Substitutions in a minibinder against a bacterial YceI-like protein

The target was a bacterial protein containing a lipid/polyisoprenoid-binding YceI-like domain. Its site comprised a stretch of strand, a neighboring helix and two loops.

Target sequence: MSTIEVGEHLYTIKLNLTGMTEYGVSFSDLTSGSISPPAEGARFDAAFEGQATGAKLNGTVSGVDYMRVRGDGRMELHIHETITTTDGKNIDAQGDGVGIPRPEGEILDIRVNMTLFTSLEDYKWVNPLQVWGIGVVNLAEGTIEVSCHAA

Starting sequence of the 65-residue binder: MLTFPERKRLARREVRRILRAVRRAGGGLSERAREEARRAIFFAARQGYITFDELFEHNRILREN

Backbone model:
């Protein structure tokens, strides 16, 4: 049977932002409004680490968002992370998304599509999944929380 | 009227004062005081007076003290 429904929750990630790499444009200058995005856009790497918690998937997360701010101001996410399970197995997670700033400028709503990969027998059930995430970045706290669901 | 560099210098000095107070409290700050410190430091980041890389490190200090 195939239905269209809200996807089953797989895991929640809770992360702390740990670093920011800039490639010629200050993230602070963009977020403060001191500058407009350049016509070619701007690139940032936002590093993070934290935890994944779910019924069948639990562990640590470490990764980077290779984010782009387009010349029109849209935030495009490109995420590469490793989920290391509590029994020490690595799952690759990669995806893309969008960031939507709230008017207060402190919160960013994010929507992401992720795919997962491992060759490990106990976790190969993740390989065929299309995972989508609904989450928030709290810039003041330096935190990210994402609820990840099977499509 | 202060210039941007002057405002930046004063703001960075204030952030350092806040972080010294957090460390001296040694875990003794109330949650309200922590929130006030976090928001003051975030304001400095939003104004461009500190980098977000600095903000994330300062947030770590707040969580750990």
């Amino acid at each position: 049977m195939s239905t269209i429904e809200v996807g089953e929750h797989l895991y929640t990630i809770k992360l702390n932002l740990t670093g920011m790499t800039e490639y010629g444009v200050s993230f602070s200058d963009l977020t403060s409004g001191s500058i407009s995005p350049p016509a070619e856009g701007a690139r940032f790497d936002a590093a993070f680490e934290g935890q994944a918690t779910g019924a069948k998937l639990n562990g640590t997360v470490s990764g980077v968002d290779y984010m782009r701010v387009r010349g029109d101001g849209r935030m495009e996410l490109h995420i590469h992370e490793t989920i290391t399970t509590t029994d020490g197995k690595n799952i690759d997670a990669q995806g893309d998304g969008v960031g939507i700033p709230r008017p207060e400028g402190e919160i960013l709503d994010i929507r992401v599509n992720m795919t997962l990969f491992t060759s490990l027998e106990d976790y190969k059930w993740v390989n065929p999944l299309q995972v989508w995430g609904i989450g928030v970045v709290n810039l003041a706290e330096g935190t990210i929380e994402v609820s990840c669901h099977a499509a | 009227m202060l210039t941007f560099p002057e405002r930046k210098r004063l703001a960075r000095r204030e952030v350092r004062r806040i972080l010294r107070a957090v460390r001296r409290a040694g875990g003794g700050l109330s949650e309200r005081a922590r929130e006030e410190a976090r928001r003051a430091i975030f304001f400095a980041a939003r104004q461009g007076y500190i980098t977000f890389d600095e903000l994330f490190e300062h947030n770590r200090i707040l969580r750990e003290n």

The binder's second and third helices faced the target's strand at N16 to M20, its helix at F27 to S32, and its loops at E104 to E106 and L139 to E141. All structures and binding outcomes described here were computed, not measured. Each step made one or more substitutions in the best binder so far, called the reference.

1. D53L replaced a third-helix aspartate that hydrogen-bonded to the backbone of target M20. If tested, the variant was expected to come out behind the reference. It could not be placed reliably on the target and was dropped. Leucine's side chain cannot form that hydrogen bond, and its bulk may have fitted poorly against the strand.

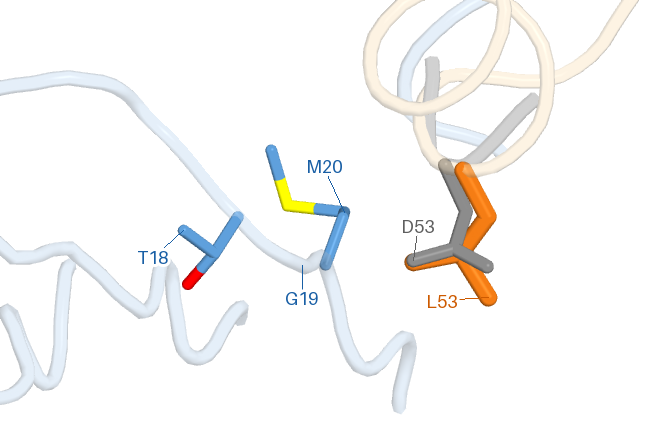
D53L laid onto the reference pose near target T18, G19 and M20, with the old side chain gray, the new one orange and target residues blue. Here and below, any dashes link polar atoms that lie close in one sampled model; only those that persist from model to model count as bonds in the text.

2. I41F changed a second-helix residue that had no lasting contact with the target. In the model it seemed favorable to binding, and the variant became the reference. F41 made no lasting contact either, while binder R38 lost its packing on target A140 and binder N59 lost its hydrogen bonds to the backbone of target A140 and E141. The contacts did not explain the gain.

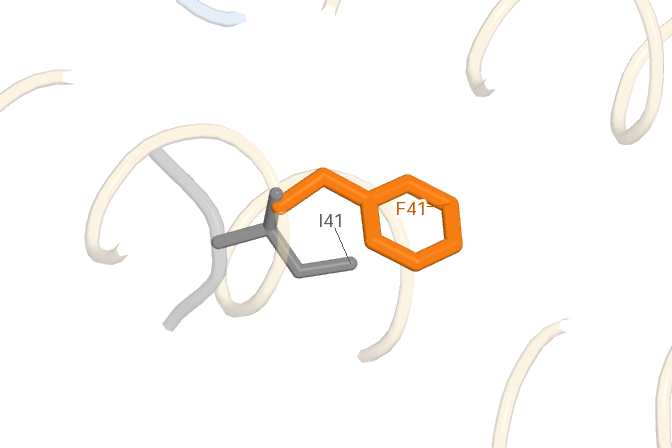
I41F, with no target residue near enough to be drawn.

3. R46M replaced a second-helix arginine that grazed target S28, S32 and E104 to E106. Once it was made, the binder was predicted to grip far more loosely than the reference, which was kept. No dependable pose emerged. Methionine is long but uncharged, so the loss may have reflected a need for positive charge beside this acidic loop.

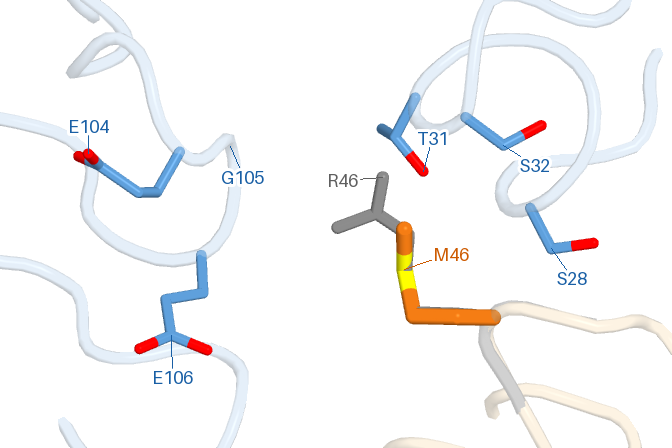
R46M laid onto the reference pose, with target S28, T31, S32 and E104 to E106.

4. L55H changed a third-helix leucine that only brushed target L139. As a result, predicted affinity increased, and the substitution was carried forward. H55 hydrogen-bonded to the backbone of target L139 and A140 and rested against A140. Binder A45 gained a hydrogen bond to target S28, and binder N59 regained its bond to target E141. Histidine's ring nitrogens probably gave the loop backbone polar partners that leucine could not supply.

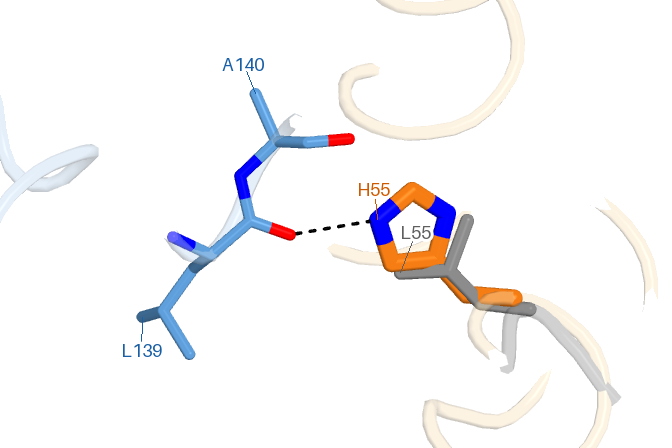
L55H beside target L139 and A140.

5. F52N replaced a third-helix phenylalanine that lay against target M20, F27 and S28. The binder bearing it greatly underperformed the reference in the prediction and was discarded. Its placement was uncertain. A short, polar amide was probably a poor partner for the nonpolar patch formed by the target's methionine and phenylalanine.

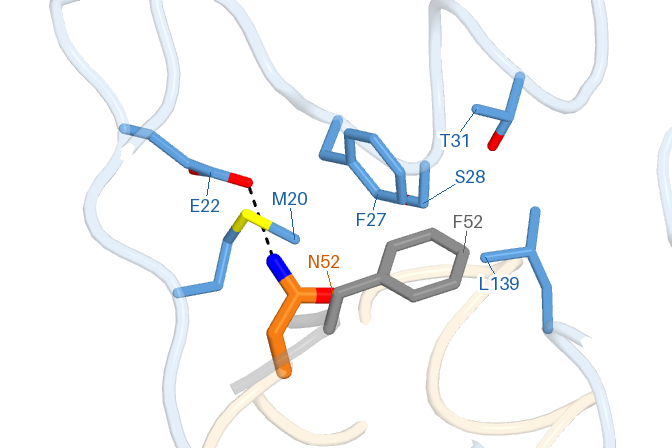
F52N among target M20, F27, S28 and L139.

6. F56Y added a hydroxyl to a third-helix ring that covered target L17, T18, G19, M20 and G142. Judged against the reference, it conferred greatly diminished predicted binding and was not kept. Y56 retained those contacts except the one with M20. Glycines let a ring lie close to the backbone, where there may have been neither room nor a partner for the hydroxyl.

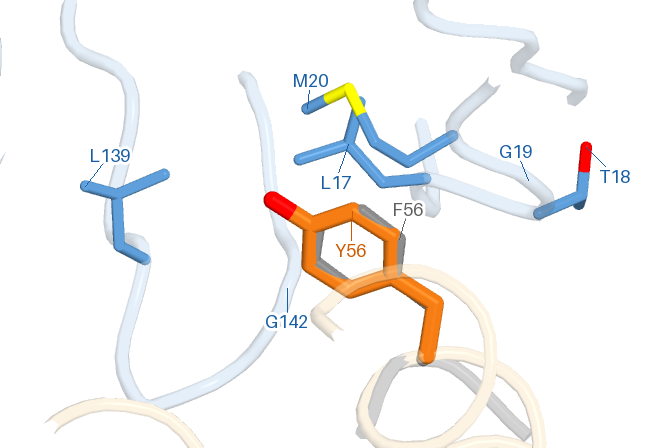
F56Y with target L17 to M20, L139 and G142.

7. A45H enlarged a second-helix alanine whose backbone hydrogen-bonded to target S28. If tested, this variant was expected to fall far behind the reference, so alanine stayed. The model settled on no clear binding arrangement. Because the original bond did not use the side chain, the likelier problem was that the ring crowded the target helix.

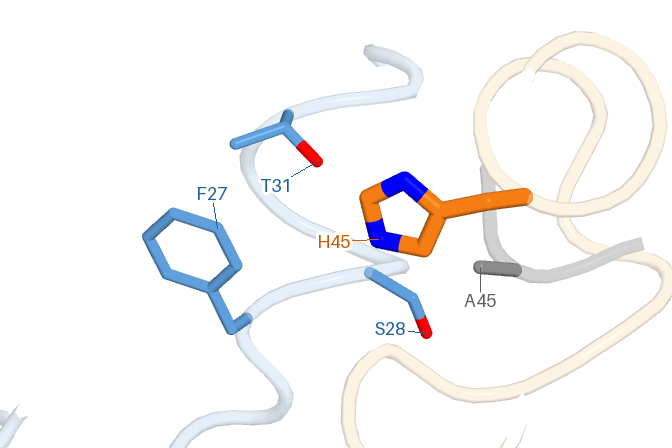
A45H beside target F27, S28 and T31.

8. F42K + A45H altered two second-helix residues: F42, which packed against target E106, L139 and A140, and A45, with its backbone bond to target S28. The pair seemed strongly unfavorable to modelled binding and was dropped. No reliable pose was found. Lysine may have sacrificed useful aromatic packing, but A45H alone had already caused a large loss, so the effect of F42K remained unknown.

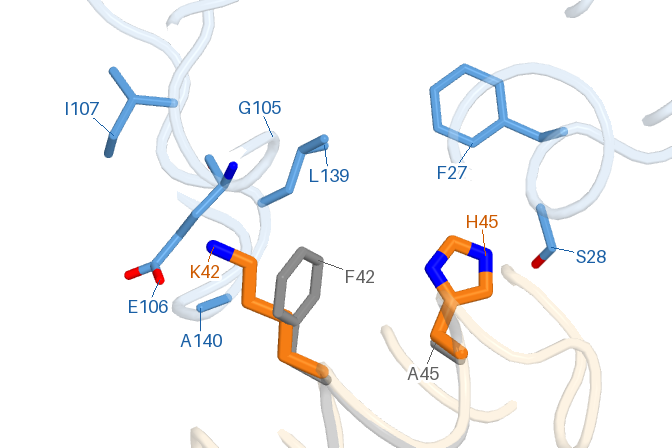
F42K + A45H laid onto the reference pose, with target F27, S28, E106, L139 and A140.

9. H55Y replaced the histidine that bonded to the backbone of target L139 and A140 and leaned on A140. Once it was made, the binder was predicted to grip more loosely than the reference, and histidine was retained. The binder shifted, leaving Y55 in faint contact with target N16 and L17. Binder R38 and R39 found new contacts, but R39 and F42 both lost hold of target E106. Tyrosine probably could not reproduce histidine's bonding geometry.

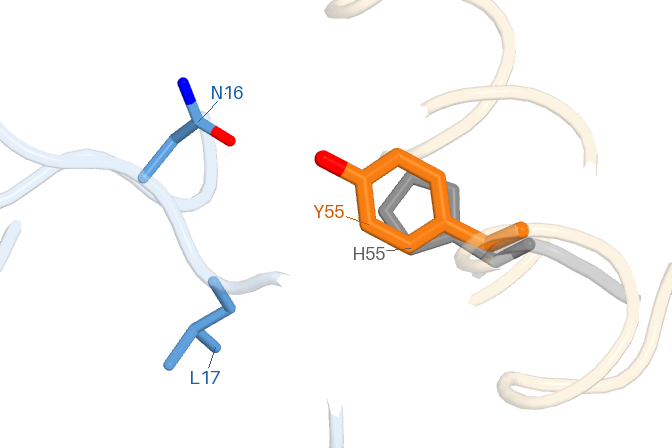
H55Y near target N16 and L17, with the old binder laid onto the new pose.

10. F52M + D53A changed the ring lying on target M20, F27 and S28 and the aspartate bonded to the M20 backbone. As a result of the pair, computed affinity roughly held, and the reference stood. M52 packed against target F27, S28 and L139, A53 rested on target M20, and binder R46 gained a bond to the backbone of target G105. Flexible, nonpolar methionine apparently could cover much of the patch, although the two substitutions may have offset each other.

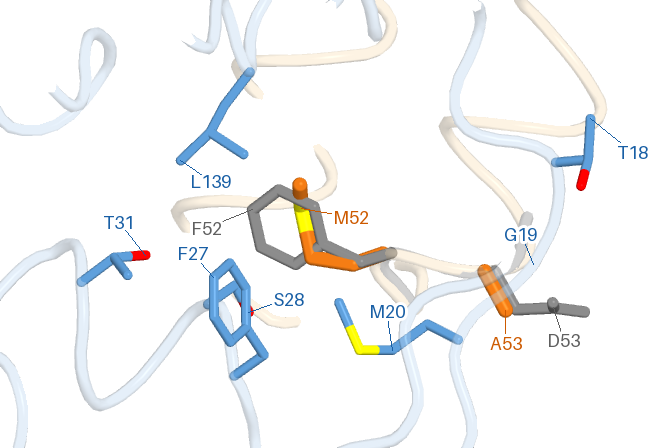
F52M + D53A with target T18 to M20, F27, S28 and L139.

11. D53S shortened the side chain that hydrogen-bonded to the backbone of target M20. The binder bearing it outperformed the reference in the prediction and took its place. S53 kept the bond to M20, so the contacts offered no clear explanation. A small, neutral hydroxyl may have been less costly than a carboxylate to shield from water.

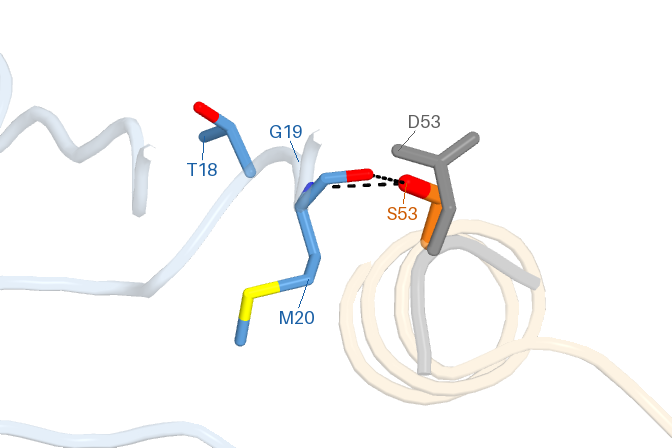
D53S beside target T18, G19 and M20.

12. H55I + R63H replaced two third-helix residues, the histidine bonded to the backbone of target L139 and A140 and an arginine that hydrogen-bonded to and lay against target N16. Judged against the reference, the pair conferred much weaker predicted binding and was set aside. The pose was unresolved. Isoleucine lacks histidine's polar atoms, and H63 may have been too short to reach its partner, but neither effect was isolated.

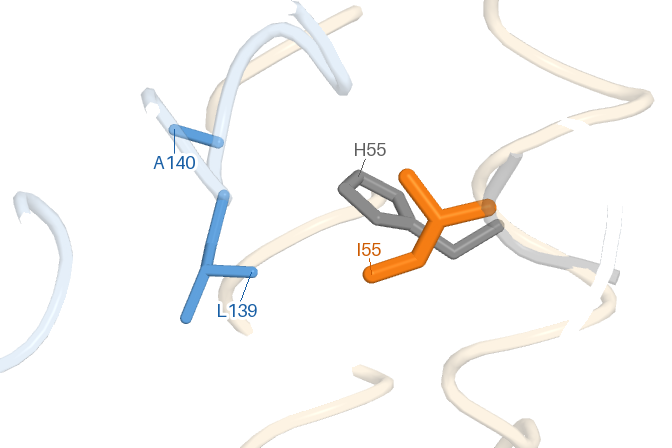
H55I laid onto the reference pose, with target L139 and A140.

13. F56A removed the ring spanning target L17 to M20 and G142. If tested, the variant was expected to trail the reference, and it was not adopted. A56 only skimmed target T18 and G19, and the binder moved. Its E35 and R38 reached target N16, while its F42 left target E106 and its F52 left target S28. The ring had probably helped to hold the whole binder in register.

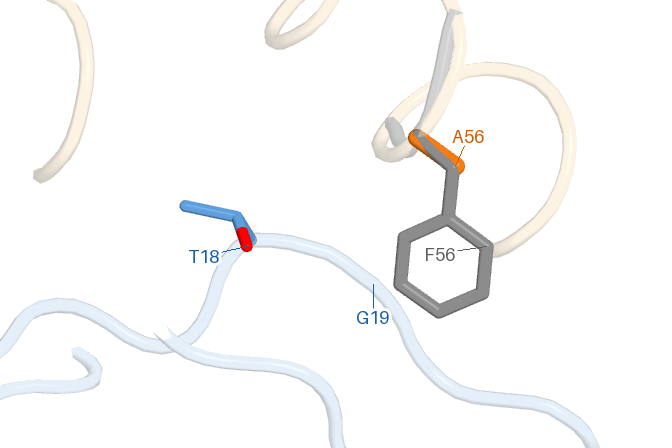
F56A near target T18 and G19, with the old binder laid onto the new pose.

14. R46K exchanged the arginine that by then rested on target S32 and bonded to the backbone of target E104. The substitution seemed inconsequential for predicted binding, and the reference was unchanged. K46 lay against target T31 and S32 without that bond. Set beside the large loss with methionine, this suggested that positive charge mattered more than the particular hydrogen bond.

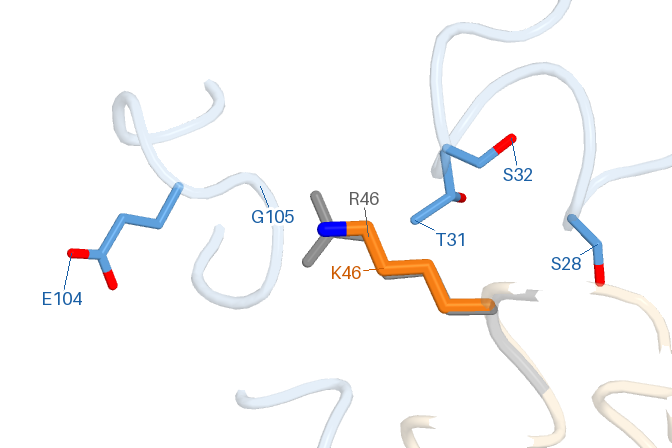
R46K among target S28, T31, S32, E104 and G105.

15. F52I put a branched side chain in place of the ring contacting target M20, F27 and S28. Once it was made, the modelled grip was far looser than that of the reference, so phenylalanine stayed. I52 reached only target M20, and binder E35 came near the like-charged target E141. Nonpolar character alone appeared insufficient, since isoleucine, unlike phenylalanine or methionine, did not extend to the target helix.

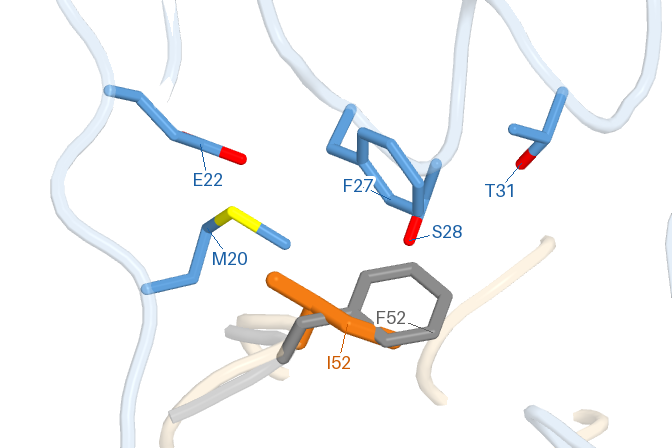
F52I with target M20, E22, F27, S28 and T31.

16. R38Y + H55F replaced a second-helix arginine lying against target E141 and the histidine bonded to the backbone of target L139 and A140. As a result, predicted affinity decreased sharply, and neither was kept. The variant had no trustworthy pose. Phenylalanine's inability to make those bonds was a plausible cause, but removing a positive charge beside target E141 could also have contributed.

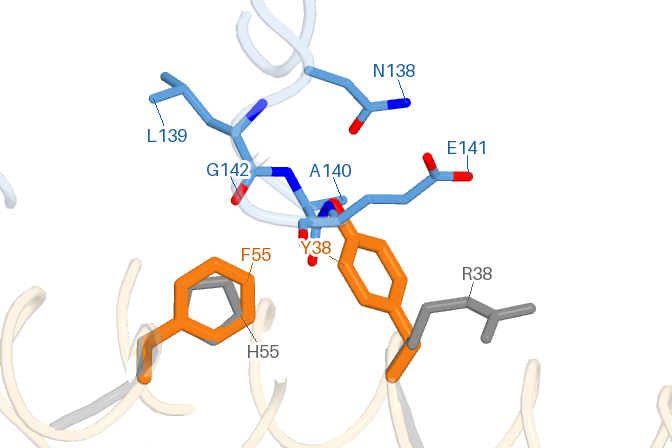
R38Y + H55F laid onto the reference pose, with target N138 to G142.

17. R63Q changed the arginine that both packed against and hydrogen-bonded to target N16. The binder bearing it was predicted to underperform the reference and was dropped. Q63 kept the hydrogen bond but not the packing, while binder N59 gained a bond to the backbone of target A140. Arginine's longer reach or its charge may have supplied what glutamine lacked.

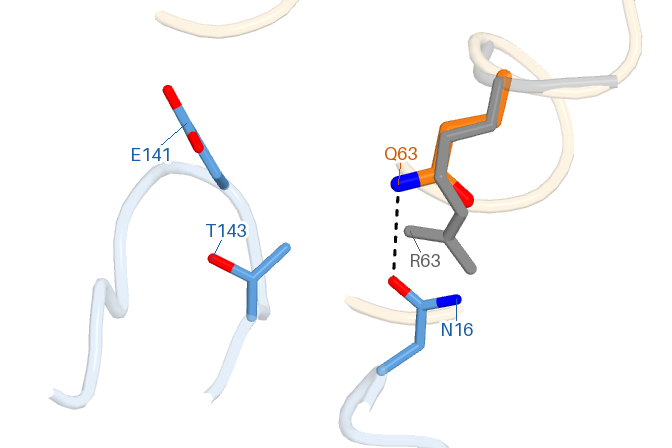
R63Q near target N16, E141 and T143.

18. S53D + N59L changed the serine bonded to the backbone of target M20 and a third-helix asparagine that lay against target E141 and bonded to its backbone. Judged against the reference, the pair conferred improved predicted binding and was carried forward. D53 both bonded to and packed against target M20, while L59 kept only the packing on target E141. Binder R46 gained contact with target G105, and binder R63 lost its bond to target N16. Since S53D undid an earlier gain, leucine's nonpolar surface or helical preference may have helped, but N59L was never tried alone.

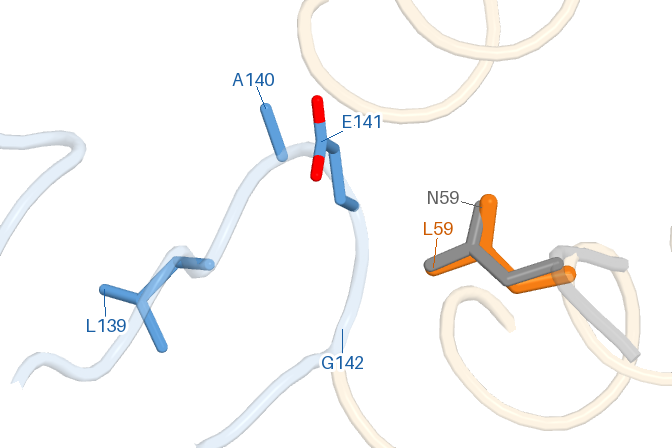
N59L beside target L139, A140, E141 and G142.

19. F56H put a smaller, polar ring in place of the one covering target L17 to M20 and G142. If tested, the variant was expected to finish far behind the reference, which was retained. It could not be positioned with confidence. Both histidine and tyrosine had larger predicted penalties than alanine, albeit against different references, suggesting that this surface tolerated polar rings especially poorly.

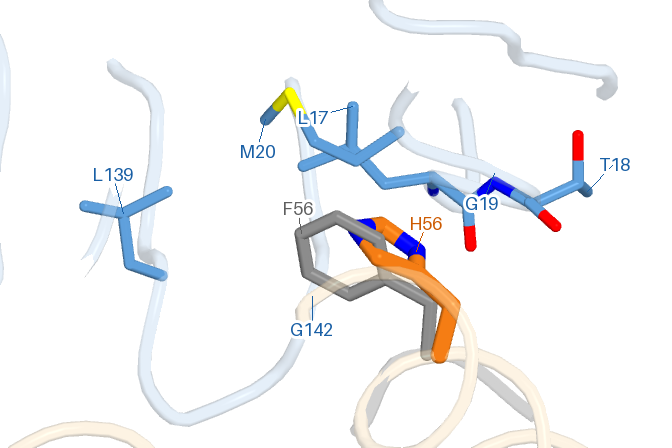
F56H laid onto the reference pose, with target L17 to M20, L139 and G142.

The best design overall came from step 18 and differed from the start by I41F + L55H + N59L, position 53 having returned to aspartate. It was predicted to bind far better than the starting design, and its interface was modelled with confidence.

Final sequence: MLTFPERKRLARREVRRILRAVRRAGGGLSERAREEARRAFFFAARQGYITFDEHFEHLRILREN

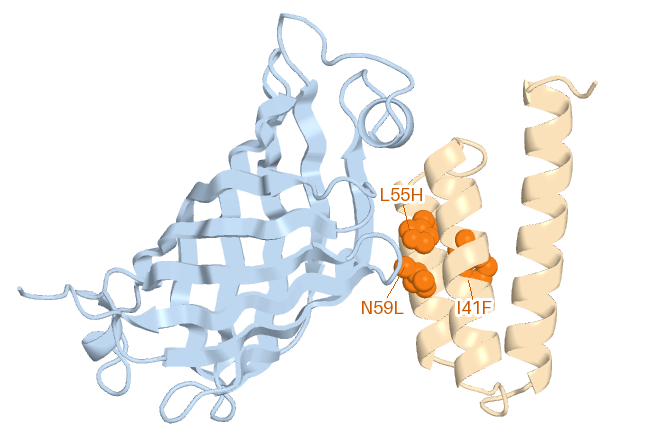
The whole final complex, with the target pale blue, the binder pale orange and the side chains changed by I41F + L55H + N59L as orange spheres.

The predictions favored a binder anchored by two nonpolar side chains on its third helix. Position 56 did best with phenylalanine over the target strand and G142. Position 52 appeared to need enough reach to meet target F27 and S28, which phenylalanine provided, as did methionine alongside D53A. Beside these anchors, the predictions favored histidine at 55 to bond with the backbone of target L139 and A140, a short polar residue at 53 for the backbone of target M20, and arginine at 63 against target N16. Leucine at 59 was favored together with aspartate at 53.

On the binder's second helix, the predictions favored a positive charge at 46, a small residue at 45 and, for reasons the contacts did not reveal, phenylalanine at 41. Binder R38 and F42 packed against the target loops and R39 formed a salt bridge with target E106, though none was varied alone. The binder substitutions to avoid were polar rings or alanine at 56, asparagine or isoleucine at 52, leucine at 53, tyrosine at 55, methionine at 46, histidine at 45 and glutamine at 63.